Biochemist: What surface of phosphoribosylglycinamide formyltransferase does this 86-residue minibinder cover? Here is the target: MLKVGVLASGRGSNLQSIIDSIKAGVLKAEIKIVITDKAAAKALDRAEKYNIANSYINPKIYENKSDFEQAMIDLLEEHKVDLVVMAGFMRILSPYFVKHYRNRVMNIHPSLLPSFTGLHAQKQALDYGVKVAGCTVHFADEGMDTGPIILQATVPVMDDDTEETLSQRILEEEHRIYPKAIKLFSEGRLEVKDGKVLIINN

And here is the starting binder: MKTAEDILRTMSLDELERFAFALQNAFLKRLAELEGDPEAQYKLMDAYSDAQSTVIDVIGAEYGKEEAKRIADKADYKLEVALRVR

Structural biologist: Mostly loops. The binder's third helix lies across a hydrophobic patch formed by the target's M90, I92, L119 and M144, and reaches its basic K60, K65 and R91. The fourth helix passes target R11, and the tail extends toward target E163 and L171. All structures and outcomes here are computed, with binding effects judged from modelled interfaces and never measured.

Biochemist: What does Y77Q do in the opening round?

Structural biologist: The prediction stays about level, so the starting design remains our baseline, the best design so far. Y77, in the binder's fourth helix, rests against target R11, whereas glutamine only grazes it. The ring's contact appears dispensable.

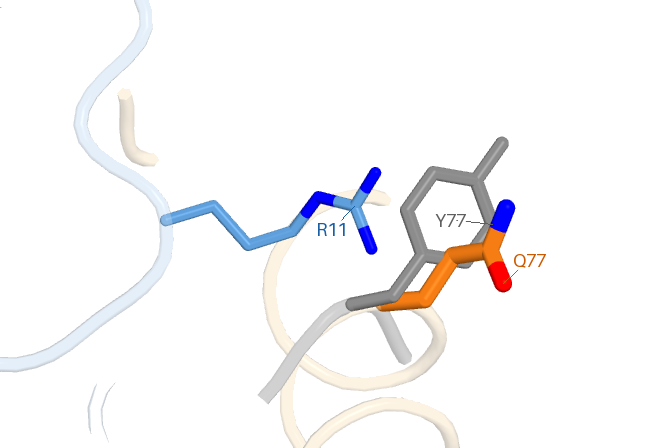
Y77Q beside target R11, with the old side chain in gray, the new one in orange and target residues in blue. Throughout, dashed lines are the polar contacts of just the one model drawn; the text counts only contacts that most of the models share.

Biochemist: And Q52E/Y77K?

Structural biologist: That is a predicted gain, and the pair becomes the baseline. Neither residue at binder position 52, in the third helix, holds a steady target contact in this comparison. The new lysine lies against target R11 despite their shared positive charge, while binder E80 gains a salt bridge to that arginine. The bridge may help, but neither substitution can be credited alone.

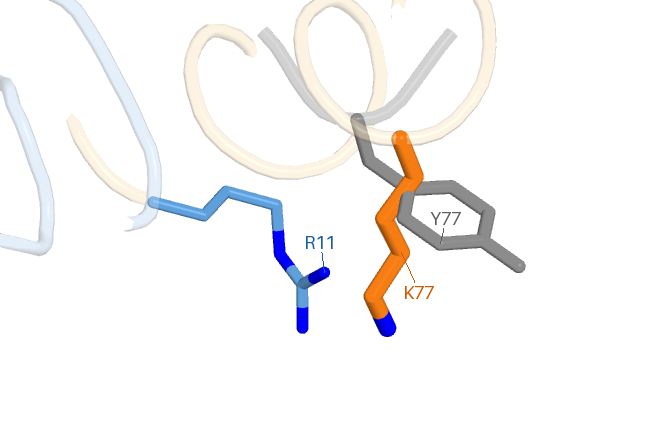
Y77K next to target R11.

Biochemist: How does L31M/D46Y compare with that?

Structural biologist: It ranks worse and is dropped. Methionine at 31, in the second helix, touches target L119 as leucine does. Tyrosine at 46, in the third, meets target R91 and hydrogen-bonds to the backbone of target I92, but gives up the salt bridge to target K65. Losing that charge pair could be the cost, though the methionine may also contribute.

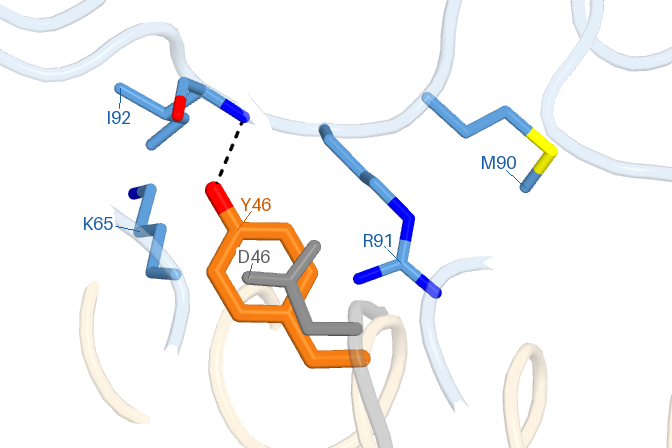
D46Y among target K65, M90, R91 and I92.

Biochemist: What about S49V?

Structural biologist: It makes little predicted difference, so serine stays. This third-helix serine only brushes the target's K38, M90 and R91, while valine settles against the first two. Binder D76 gains a salt bridge to target K38, but binder T54 loses its hydrogen bond to target K60, and binder V85 leaves target M90. These changes may cancel out.

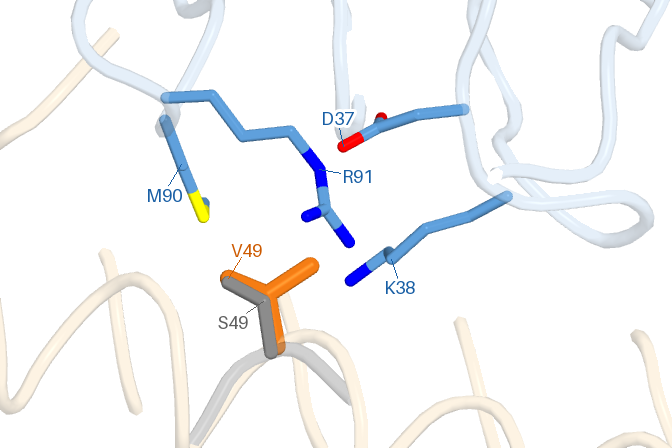
S49V with target D37, K38, M90 and R91.

Biochemist: Where does Y42H land?

Structural biologist: Roughly even with the baseline, which keeps its tyrosine. From the third helix, binder Y42 nestles among target I92, G118, L119 and M144 and hydrogen-bonds to target D145. Histidine retains only the I92 and M144 contacts, suggesting that a smaller aromatic ring can serve without that hydrogen bond.

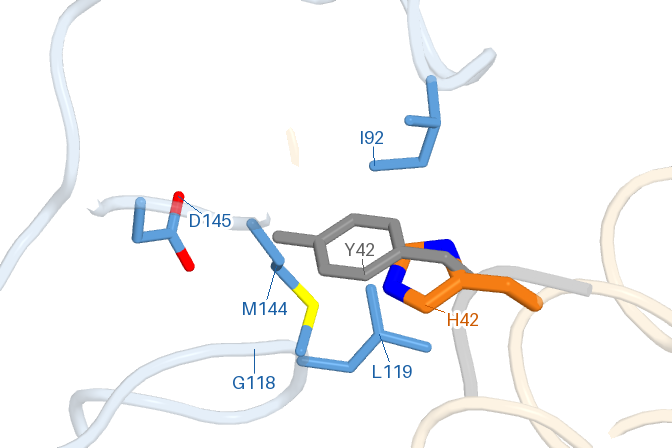
Y42H amid target I92, G118, L119, M144 and D145.

Biochemist: What happens with D46E?

Structural biologist: The modelled interface improves, and E46 joins the baseline. Glutamate preserves the salt bridge to target K65, while adding contact with target R91 and a hydrogen bond to the backbone of target I92. Its extra methylene plausibly provides the reach to make the contacts seen with tyrosine without surrendering the charge.

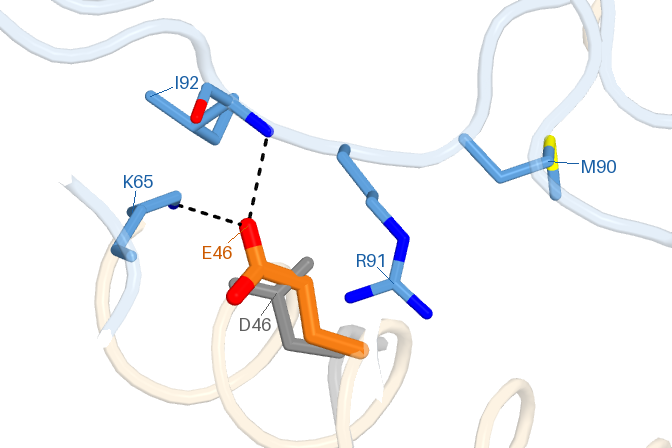
D46E alongside target K65, M90, R91 and I92.

Biochemist: And E46G/D73E?

Structural biologist: A large predicted loss, so neither is kept. Glycine removes the links to target K65 and I92 and scarcely reaches target R91. In the fourth helix, position 73 switches its salt bridge from target R11 to target K42 and comes near the like-charged target D45. Binder D76 and K77 also slip off R11, and binder Y42 loses its hydrogen bond. With both regions disturbed, the blame cannot be divided.

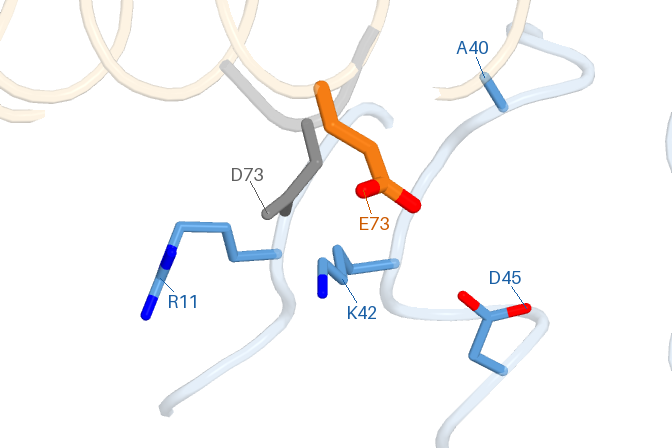
D73E near target R11, A40, K42 and D45.

Biochemist: How does K69G fare?

Structural biologist: About the same as the baseline, so lysine remains. Its salt bridge from the fourth helix to target D45 disappears, leaving glycine faintly touching target A40. That bridge seems to contribute little, as is common when water competes for the charges.

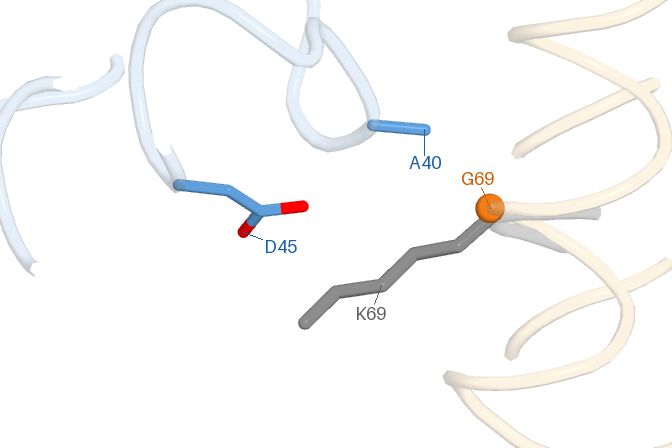
K69G with target A40 and D45.

Biochemist: What does Y42V do?

Structural biologist: It comes out behind in the prediction and is set aside. Valine still touches target I92 and M144, but loses target G118, L119 and D145. Binder E39 also leaves M144, and binder A82 loses a backbone hydrogen bond to target H120. Histidine keeps the same two partners without a penalty, so the difference may lie in shape, a flat ring fitting where a short, branched side chain does not.

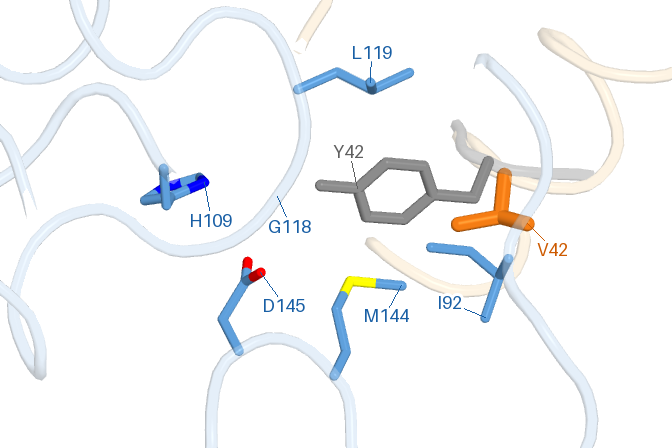
Y42V among target I92, H109, G118, L119, M144 and D145.

Biochemist: What comes of K77M?

Structural biologist: The ranking hardly moves, and K77 stays. Methionine lies against target R11 without lysine's like charge, while binder D73 gains a salt bridge to target K42 and binder R86 meets target L171. Since removing the apparent repulsion brings no clear benefit, position 77 looks tolerant.

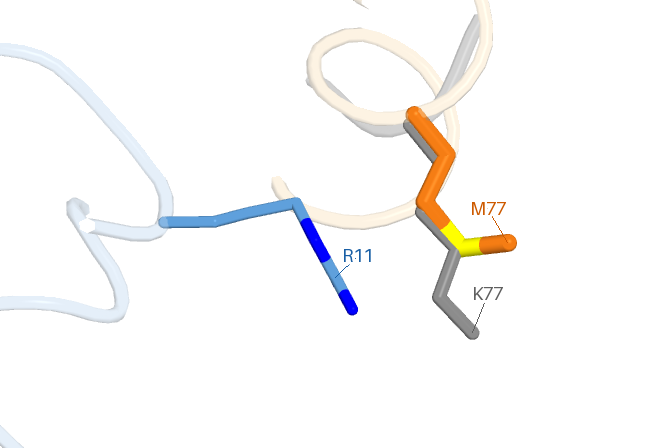
K77M beside target R11.

Biochemist: And the round with E39L/E52D?

Structural biologist: Effectively a tie in the prediction, leaving the baseline unchanged. Both third-helix positions keep their partners. Leucine touches target M144 as glutamate does, and aspartate preserves a salt bridge to target K38 that binder E52 makes in the current baseline. An added contact between binder L79 and target M90 brings no evident advantage.

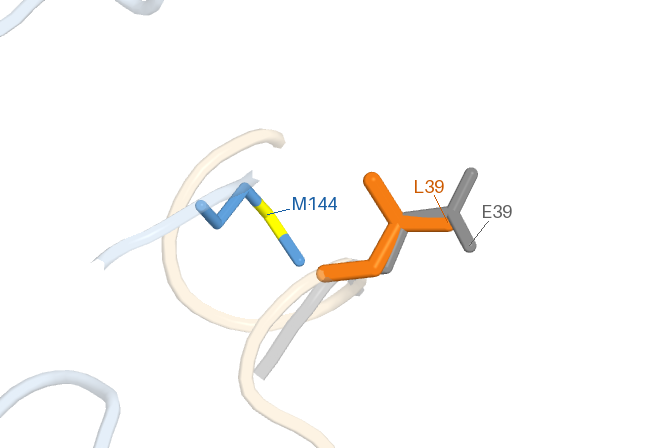
E39L next to target M144.

Biochemist: How about Y42M?

Structural biologist: The modelled interface deteriorates, so tyrosine is retained. Methionine reaches target I92, L119 and M144 but loses target G118 and D145, and binder E39 again parts from M144. Taken with valine and histidine, this suggests that a rigid ring matters more here than hydrophobicity alone.

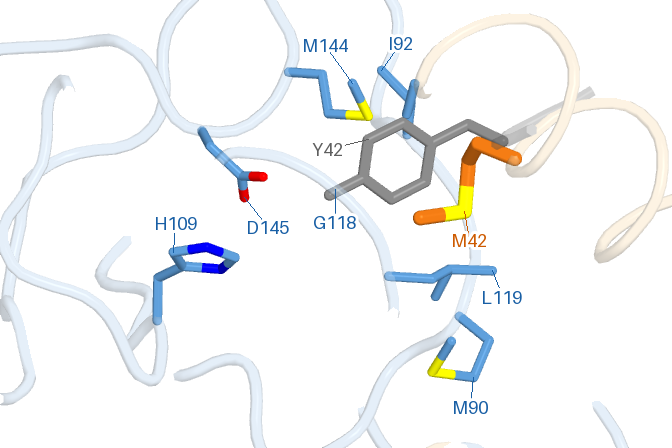
Y42M surrounded by target M90, I92, H109, G118, L119, M144 and D145.

Biochemist: What is the result for L31Y?

Structural biologist: It ranks worse, and leucine stays. Both side chains sit against target L119 and H120, and tyrosine adds a hydrogen bond to the L119 backbone. New backbone hydrogen bonds appear elsewhere too, but binder Y42 loses its bond to target D145 and binder E39 loses target M144. The bulkier ring may shift the neighbouring helix, though the contacts alone do not settle it.

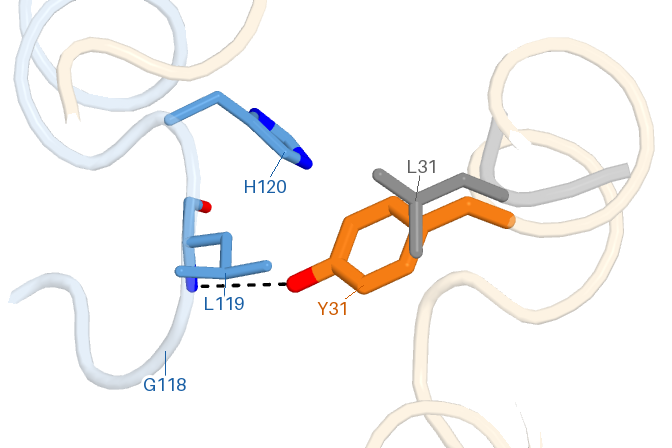
L31Y with target G118, L119 and H120.

Biochemist: And R84G?

Structural biologist: It comes out far ahead in the prediction and enters the baseline. In the binder's tail, arginine lies against target Q122, E163, E164 and S167, with a backbone hydrogen bond to Q122. Glycine merely skims target P110 and Q122. However, binder V85 now meets target G88, binder R86 hydrogen-bonds to the backbone of target S167, and binder S49 hydrogen-bonds to target K38. Glycine's small size and backbone freedom may let its neighbours seat better.

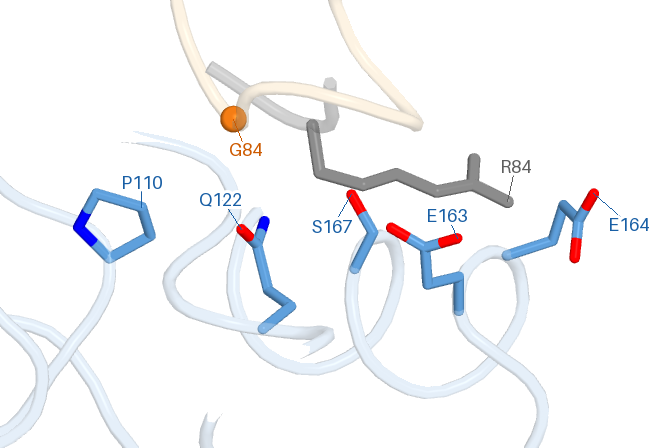
R84G near target P110, Q122, E163, E164 and S167.

Biochemist: What does A68V do?

Structural biologist: It brings a predicted loss, so alanine is kept. Either residue at this fourth-helix position makes only glancing contact with target A40. Yet binder S49 and S53 lose their hydrogen bonds to target K38 and K60, respectively, and binder K69 loses its bridge to target D45. Valine is bulkier and less suited to a helix, so it may disturb how the binder's helices sit.

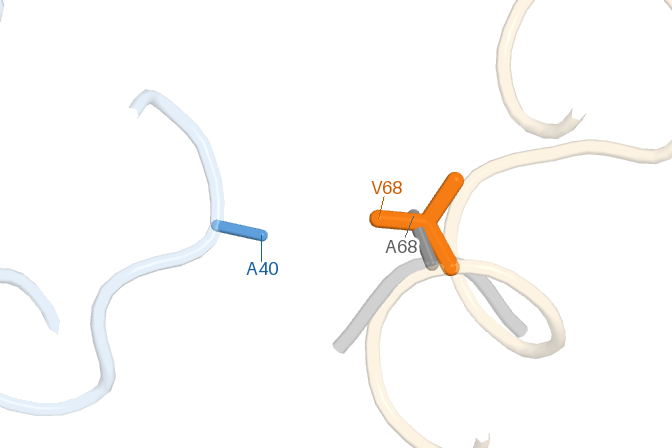
A68V beside target A40.

Biochemist: Which design is best overall?

Structural biologist: The one carrying D46E/Q52E/Y77K/R84G, which ranks far better than the start and has a confidently predicted interface. Its sequence is: MKTAEDILRTMSLDELERFAFALQNAFLKRLAELEGDPEAQYKLMEAYSDAESTVIDVIGAEYGKEEAKRIADKADKKLEVALGVR

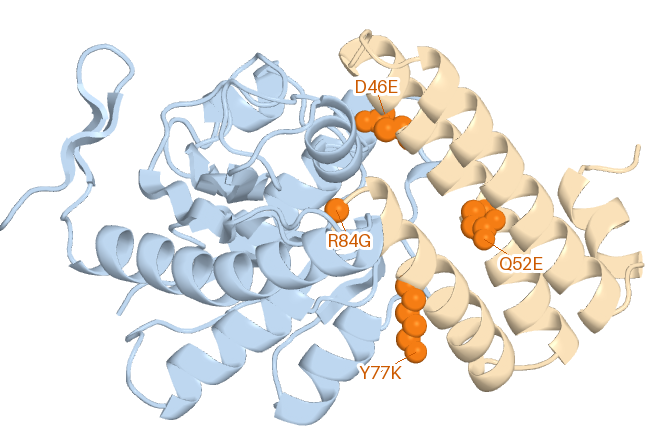
The whole final complex, with the target in pale blue, the binder in pale orange and side chains that differ from the start as orange spheres.

Biochemist: So what does this target want from a binder?

Structural biologist: The predictions favor a hydrophobic centre bordered by acidic side chains. Binder L31, Y42 and M45 cover the patch around target L119, with an aromatic ring preferred at 42. Glutamate suits binder position 46, where it reaches both target K65 and the backbone of target I92. Binder D50 and D57 pair with target R91 and K60, and binder D73 and E80 with target R11, although none of those acids is tested alone. In the tail, glycine is strongly favored at 84, apparently helping binder R86 engage target S167 and E174.

Binder positions 49, 69 and 77 tolerate the alternatives tried. The predictions argue against valine or methionine at 42, tyrosine at 31, valine at 68, and the pairs L31M/D46Y and E46G/D73E, both of which remove the acid facing target K65.